# Nanobody substitutions at a helix and loop site of LYR motif-containing protein 9

This site posed a problem of mixed chemistry. On LYR motif-containing protein 9 from Digenea, aromatic and aliphatic side chains lay among charged ones, spread over helical segments and adjoining loops. A binder had to cover the nonpolar groups while leaving nearby charges and backbone groups with water or a hydrogen-bonding partner.

Target sequence: MSTPRTPLGLYLYLLRKVRQLPPDVQEHYRHHIRQQFNSHADEDDAGRIQQIIHKAVDDMNWLLKKVRIEFTKNLF

Starting nanobody (VHH) sequence: EVQLVESGGGLVQAGGSLRLSCAASGRTFSINAMGWFRQAPGKERTFVARINVKDGSTYYADSVKGRFTISRDNAKNTVYLQMNSLKPEDTAIYYCAADVKLSPDDSELYWGQGTQVTVSS

A model of the two together, with the target as the first chain:
């Protein structure tokens, strides 16, 4: 899956990635993602939009890596 | 996408047994490990058991060692949790999880919907 370039693409990307989180926290993050999408709906500066997208993708990937490490502990 | 479906939960008397199943389905994929977590009401989710696919090694939380056994059916991409000598403190929603390799450098974690286990005294 490629990195999103638009706000709608980011929204869909993050909703798909939330499925990798533990079930007990998924609705919390879906809510947060919807709130962030709505709060930035009026943003029209292309540079600012790309900064928001890159940060959101990086934050989600960091969270998923942390969860995966917790699950795979003691594989060595 | 990969889907995990748990089954086998229910109500059981203390000292009894249950066997949970978790079937992985979807397009062709390579699973690195499968396992179980549980969450009691008002508590944080905790690790129960994991089986590594490559070498078949198993890991258990101290609270379940000797009572629970995780096993896997490679032909069906299914993991089982045999729970014996159940105690009221084992009451929880049990979640299956799988670490799935999508490419040499990319893995994704998948979770089931959960199945309720209730142990009455």
């Amino acid at each position: 899956m490629s990195t999103p370039r638009t706000p709608l693409g980011l929204y869909l990307y993050l909703l798909r990635k939330v499925r990798q989180l533990p079930p007990d926290v998924q609705e919390h993050y879906r809510h947060h993602i919807r709130q962030q999408f709505n709060s930035h709906a009026d943003e029209d500066d292309a540079g600012r939009i790309q900064q928001i997208i890159h940060k959101a993708v990086d934050d989600m990937n960091w969270l998923l890596k942390k969860v995966r490490i917790e699950f795979t502990k003691n594989l060595f | 996408e990969v889907q995990l479906v748990e089954s086998g939960g229910g109500l059981v008397q203390a000292g009894g047994s249950l066997r949970l199943s978790c079937a992985a389905s979807g397009r062709t994929f390579s699973i690195n490990a499968m396992g179980w977590f549980r969450q009691a009401p008002g508590k944080e989710r905790t690790f129960v058991a994991r089986i590594n696919v490559k070498d078949g090694s198993t890991y258990y939380a101290d609270s379940v060692k000797g009572r629970f056994t995780i096993s896997r059916d490679n032909a069906k991409n299914t993991v089982y949790l045999q729970m014996n000598s159940l105690k009221p403190e084992d009451t929880a929603i049990y979640y299956c999880a799988a670490d799935v390799k999508l490419s040499p450098d990319d893995s994704e974690l998948y979770w089931g919907q959960g199945t309720q286990v209730t142990v009455s005294s």

All structures and changes in binding were computed, and none was measured in the laboratory. Residues were numbered sequentially along each chain, without an antibody numbering scheme. Each variant was made from, and compared with, the best design up to that point, termed the baseline.

In the starting model, binder residues Ala33, Phe37, Arg50, Ala97, Asp99 and Leu109 surrounded target Phe71. The binder's framework residues Gln39, Arg45, Tyr95 and Trp111 met the target stretch from Gln20 to Asp24. Salt bridges joined binder Arg45, Asp99 and Glu108 to target Asp24, Arg68 and Lys17, respectively.

## CDR3 and CDR2 beside target Arg68 and Phe71

With Leu109→Tyr installed in CDR3, the nanobody was predicted to be an inferior binder. The leucine had rested against target Phe71, whereas the tyrosine variant could not be placed reliably on the target. A rigid, bulkier ring may have been hard to accommodate there.

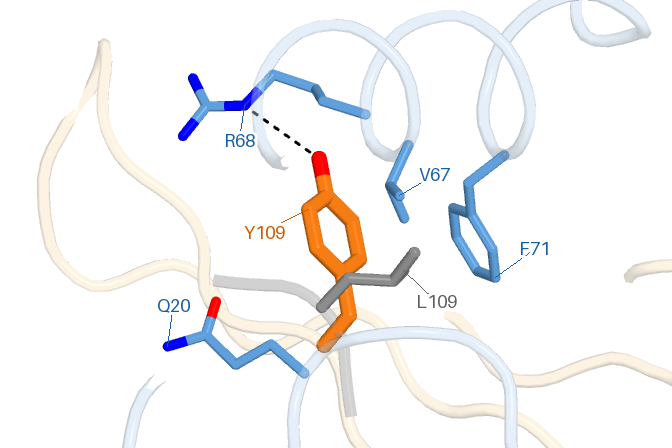
Leu109→Tyr near target Gln20, Val67, Arg68 and Phe71, with the old side chain in gray, the new one in orange and target residues in blue. Throughout, dashed lines are the polar contacts of just the one model drawn; some don't hold up in repeat predictions, and the text doesn't count them.

Under the Ser107→Pro variant, also in CDR3, the modelled interaction was essentially unaffected. The serine had only grazed target Arg68, and with proline the binder backbone accepted a hydrogen bond from that residue. The added bond brought no evident benefit, and serine was retained.

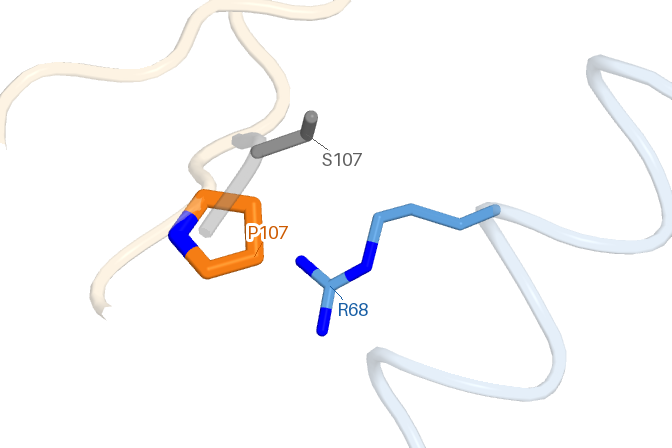
Ser107→Pro beside target Arg68.

The computed interface for Arg50→Glu, in CDR2, was worse than that of the baseline. The arginine had lain against target Phe71 and donated a hydrogen bond to its backbone, and no dependable pose emerged with glutamate. A carboxylate cannot donate to a backbone carbonyl, which plausibly contributed to the loss.

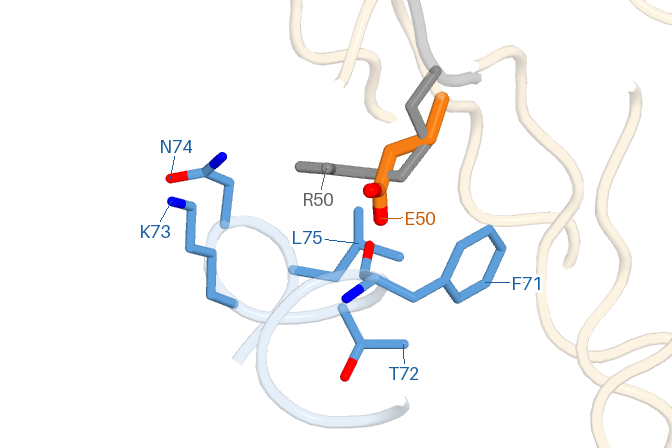
Arg50→Glu beside target Phe71, Thr72, Lys73, Asn74 and Leu75.

Leu109→Met was flagged as a predicted gain in affinity. Methionine kept the leucine's contact with target Phe71 and also reached target Arg68. Its unbranched, flexible chain probably adapted well to both the aromatic ring and the aliphatic stem of the arginine. This variant became the baseline.

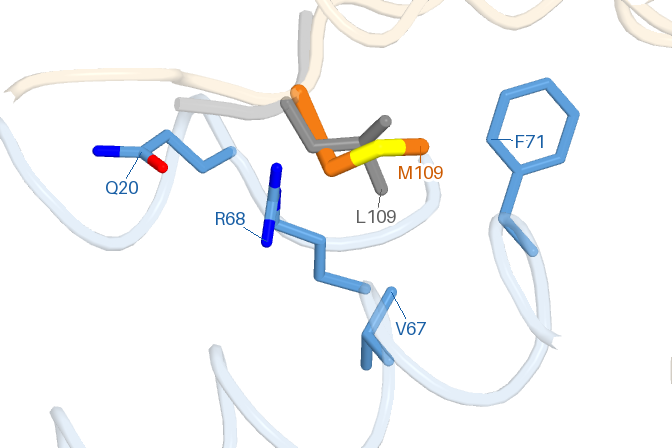
Leu109→Met among target Gln20, Val67, Arg68 and Phe71.

## The surroundings of target Phe71 across the CDRs

For Gly35→Asp + Arg50→His + Asp99→Gly, spanning all three CDRs, the prediction was a steep fall in binding. In the baseline, Gly35 had lightly touched target Phe71, Arg50 had bonded to its backbone, and Asp99 had contacted its ring while pairing with target Arg68. The variant had no reliable pose. It put a charge near the ring, shortened a hydrogen-bond donor and removed a salt-bridge partner, but these effects could not be separated.

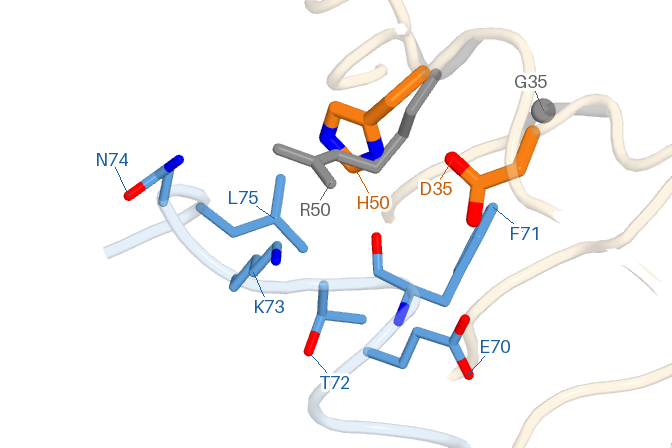
Arg50→His and Gly35→Asp, with the variant laid onto the earlier design's pose, near target residues Glu70 to Leu75.

With Arg50→Tyr installed, the design was expected to be a far poorer binder. The arginine's packing and backbone hydrogen bond at target Phe71 gave way to an uncertain placement of the whole nanobody. Tyrosine can donate a hydrogen bond, but its stiff, neutral ring was presumably a poor replacement for a flexible cation.

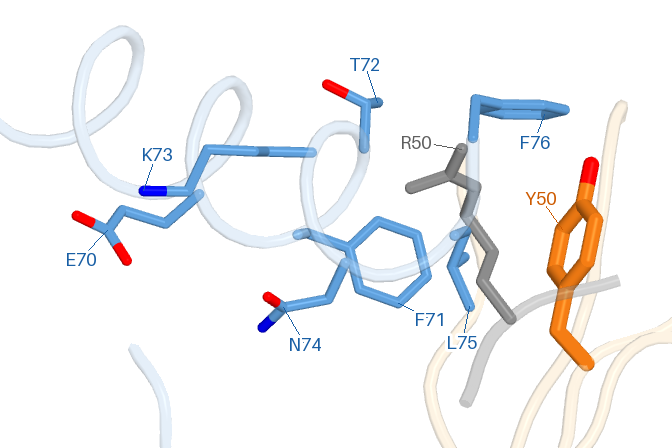
Arg50→Tyr beside target residues Glu70 to Phe76.

Under the Ser107→Asp variant, predicted binding was about unchanged. Where serine had made only glancing contact, aspartate packed against target Arg68 and formed a salt bridge with it. The cost of stripping water from both charges may have offset their attraction. The baseline kept its serine.

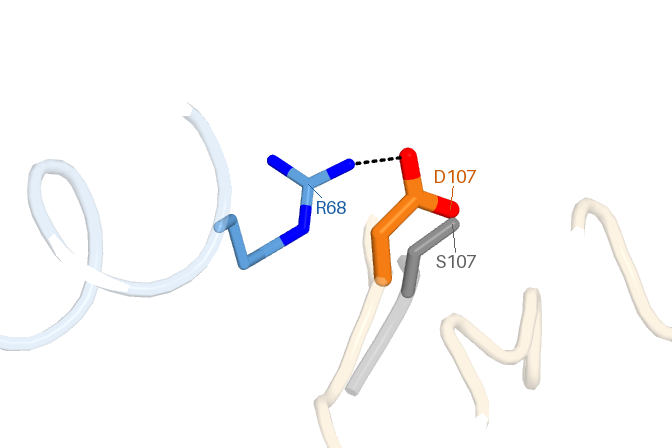
Ser107→Asp beside target Arg68.

The modelled interface for Gly35→Ser, in CDR1, fell below that of the baseline. Serine pressed against target Phe71, which glycine had scarcely reached. The closer contact suggested crowding: the ring may have needed the space that glycine left open, and a hydroxyl offered little to a nonpolar neighbour.

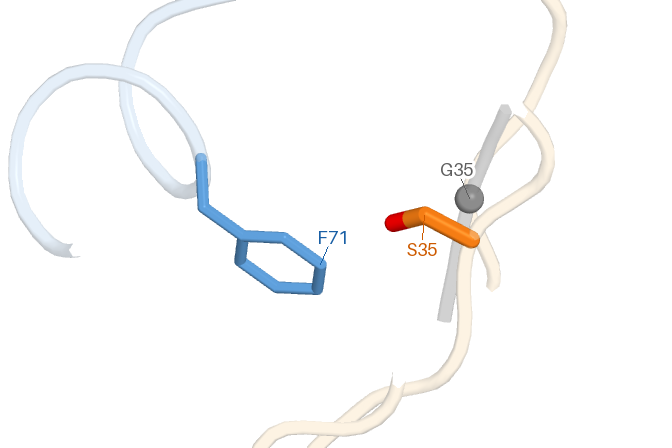
Gly35→Ser beside target Phe71.

Gly35→Leu + Arg50→Lys + Tyr59→Trp was flagged as a large predicted loss of affinity. Gly35 and Arg50 had bordered target Phe71, while Tyr59 in CDR2 had packed against target Asn74 and hydrogen-bonded to its backbone. No trustworthy pose was obtained. Added bulk at position 35 was a reasonable suspect given the serine result, although this variant isolated none of its substitutions.

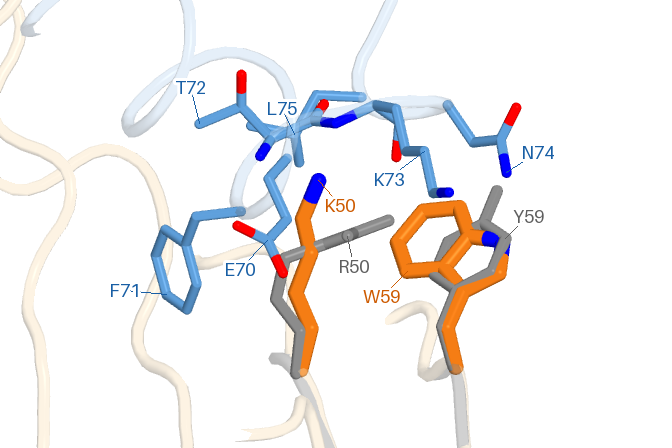
Arg50→Lys and Tyr59→Trp, with the variant laid onto the earlier design's pose, near target residues Glu70 to Leu75.

## CDR2 and the target's C-terminal loop

For Arg50→Lys + Val53→Trp + Ser107→Asp, the prediction was a rise in binding. Lys50 preserved the arginine's packing and backbone bond at target Phe71, and added hydrogen bonds to target Asn74 and the backbone of Thr72. Asp107 again paired with target Arg68, while position 53 in CDR2 made no steady target contact as either valine or tryptophan. Elsewhere, binder Phe37 and Phe47 gained contact with target Phe76, and binder Asp99 packed against Arg68.

A flexible ammonium group offered a plausible way to engage neighbouring acceptors, and Ser107→Asp alone had been neutral. Even so, the gain could be assigned only to the combination, and all three substitutions entered the baseline.

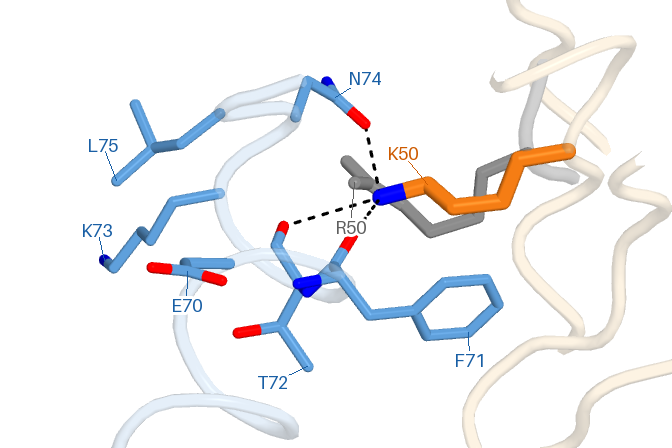
Arg50→Lys beside target residues Glu70 to Leu75.

With Lys50→Gly installed, the nanobody was modelled as a weaker binder. The lysine's hydrogen bonds to target Phe71, Thr72 and Asn74 disappeared, leaving a faint contact with Leu75. Target Phe76 exchanged binder Phe37 and Phe47 for Ala33 and Asn52, and Asn52 also bonded to the backbone of target Leu75. Binder Arg45 no longer packed against target Asp24. The new contacts apparently did not make up for the missing lysine, which was retained.

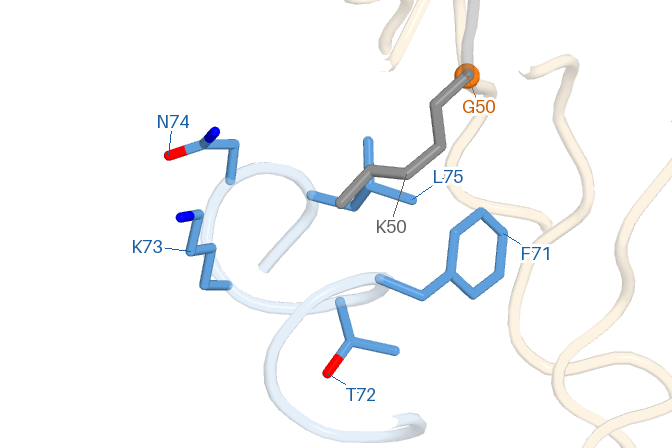
Lys50→Gly beside target Phe71, Thr72, Lys73, Asn74 and Leu75.

## The core of the interface and its neighbours

Under the Gly35→Leu variant, interaction with the target was computed to be strongly disfavoured. Glycine had just touched target Phe71, but leucine contacted target Leu75 instead. Phe71 lost binder Ala33 and met binder Arg45 and Trp111, while packing of binder Phe37 on target Phe76 and of Arg45 on target Asp24 was lost. Leucine thus appeared to displace the ring from its pocket, consistent with the smaller penalty for the smaller serine.

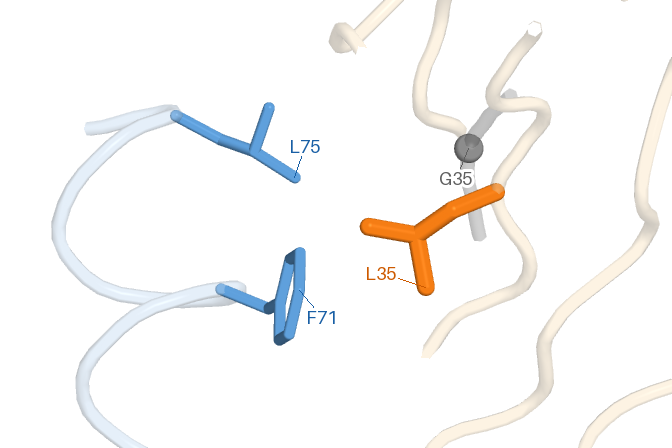
Gly35→Leu near target Phe71 and Leu75.

The predicted interface for the reversion Met109→Leu was poorer than that of the baseline. Leucine contacted target Arg68 and Phe71, as methionine had, and added Val67. However, binder Ala33 lost target Phe71 and binder Asp99 lost target Thr72, suggesting that the branched chain disturbed the surrounding fit. Methionine was therefore preferred to leucine in both backgrounds tested.

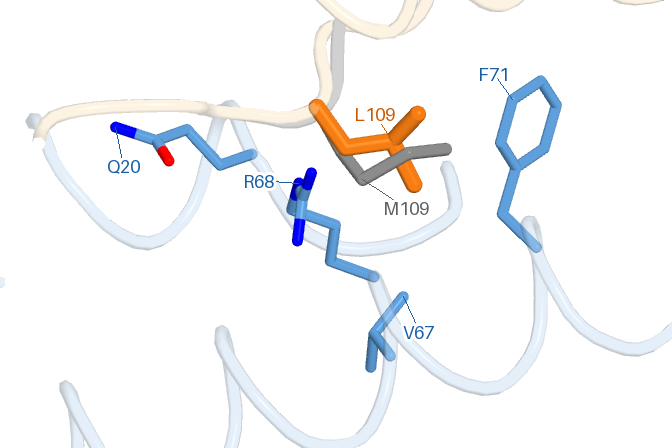
Met109→Leu among target Gln20, Val67, Arg68 and Phe71.

Ala98→Glu, in CDR3, was flagged as a major loss of modelled affinity. Alanine had brushed target Phe71, and glutamate made no stable target contact. Binder Glu1 gained a salt bridge to target Arg19, but binder Phe37, Arg45 and Asp99 lost their packing against target Phe76, Asp24 and Thr72, respectively. Local contacts did not explain so large an effect, which may have reflected a charged side chain disturbing the base of CDR3.

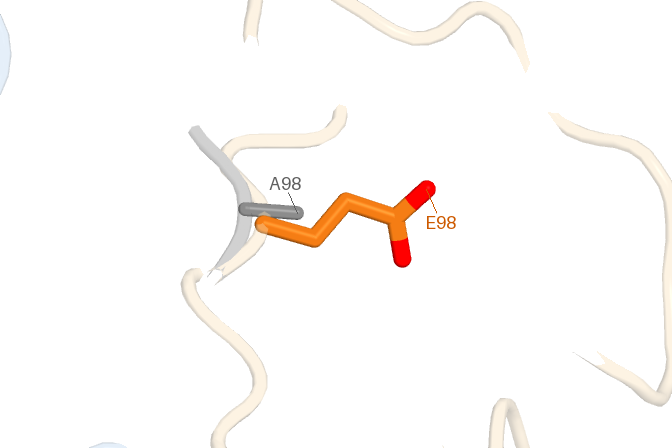
Ala98→Glu, with no target residue close enough to be drawn.

For Asp99→His, also in CDR3, the prediction was stronger binding. Both side chains packed against target Arg68, Phe71 and Thr72. A largely neutral imidazole may have suited the aromatic neighbour better than a carboxylate, particularly with Asp107 now paired with Arg68.

Contacts with the target's terminal loop also shifted. Target Phe76 left binder Phe37 and Phe47 and met binder Asn32. Binder Lys50 traded its backbone bond to target Thr72 for one to Lys73, and gained packing against Leu75. The gain may have come from the ring, the rearrangement or both, and His99 was carried forward.

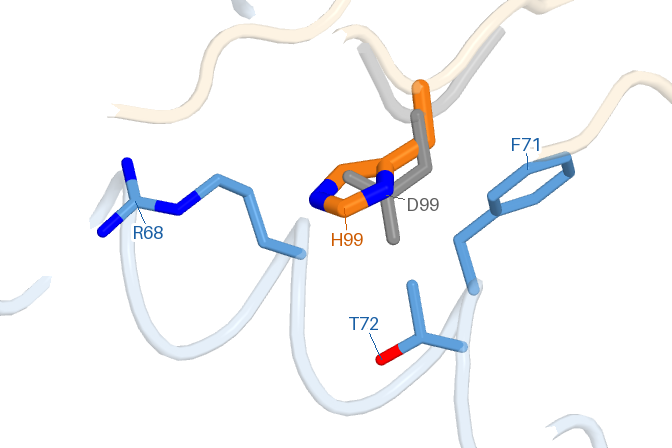
Asp99→His among target Arg68, Phe71 and Thr72.

With Ala33→Arg installed in CDR1, the design was predicted to be a much inferior binder. Alanine had contacted both target Phe71 and Phe76, whereas arginine contacted Phe71 and Thr72. Binder Asn32 lost target Phe76, and both Lys50 and Asn52 lost their hold on target Leu75. The long, charged side chain probably pushed the terminal loop away, and alanine was retained.

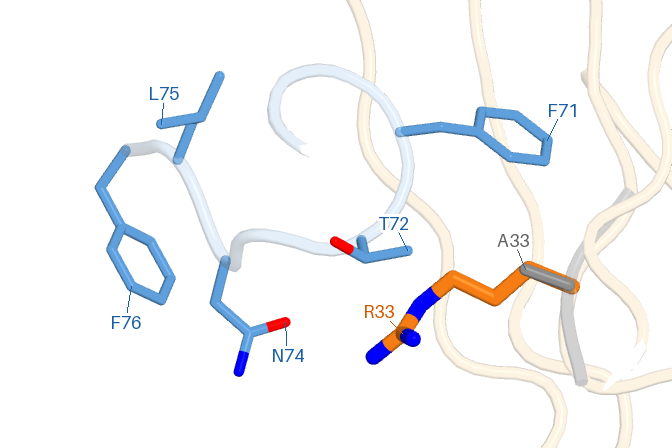
Ala33→Arg near target Phe71, Thr72, Asn74, Leu75 and Phe76.

## The assembled interface

The best design carried Arg50→Lys + Val53→Trp + Asp99→His + Ser107→Asp + Leu109→Met. It was predicted to bind far better than the starting nanobody, although confidence in its modelled interface was only moderate.

Final sequence: EVQLVESGGGLVQAGGSLRLSCAASGRTFSINAMGWFRQAPGKERTFVAKINWKDGSTYYADSVKGRFTISRDNAKNTVYLQMNSLKPEDTAIYYCAAHVKLSPDDDEMYWGQGTQVTVSS

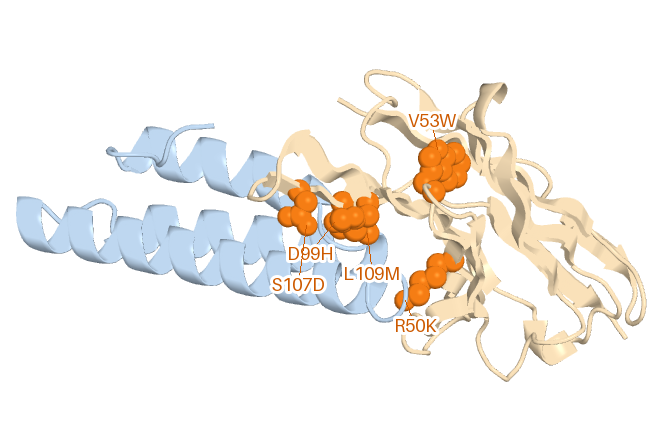
The whole final complex, with the target in pale blue, the binder in pale orange and side chains that differ from the start as orange spheres.

The predictions favoured a close-fitting pocket for target Phe71, lined by binder Ala33, Phe37, Lys50, Ala97, His99 and Met109. Within it, they favoured flexible methionine over leucine or tyrosine at 109, and histidine over aspartate at 99. Position 50 appeared to need a long, positively charged donor, lysine or arginine, to reach the target backbone around Phe71.

Beyond the pocket, binder Asn32, Asn52 and Tyr59 held target Asn74 to Phe76, and framework Gln39, Arg45, Tyr95 and Trp111 covered target Gln20 to Asp24. These contacts persisted in the final model but were not tested singly. Position 107 tolerated serine, proline or aspartate, and Trp53 had no demonstrated role.

The predictions argued against enlarging Gly35, putting long charged side chains in place of Ala33 or Ala98, and using glutamate, tyrosine or glycine at 50. Overall, they favoured leaving room for the target's Phe71 and terminal loop over simply adding contacts.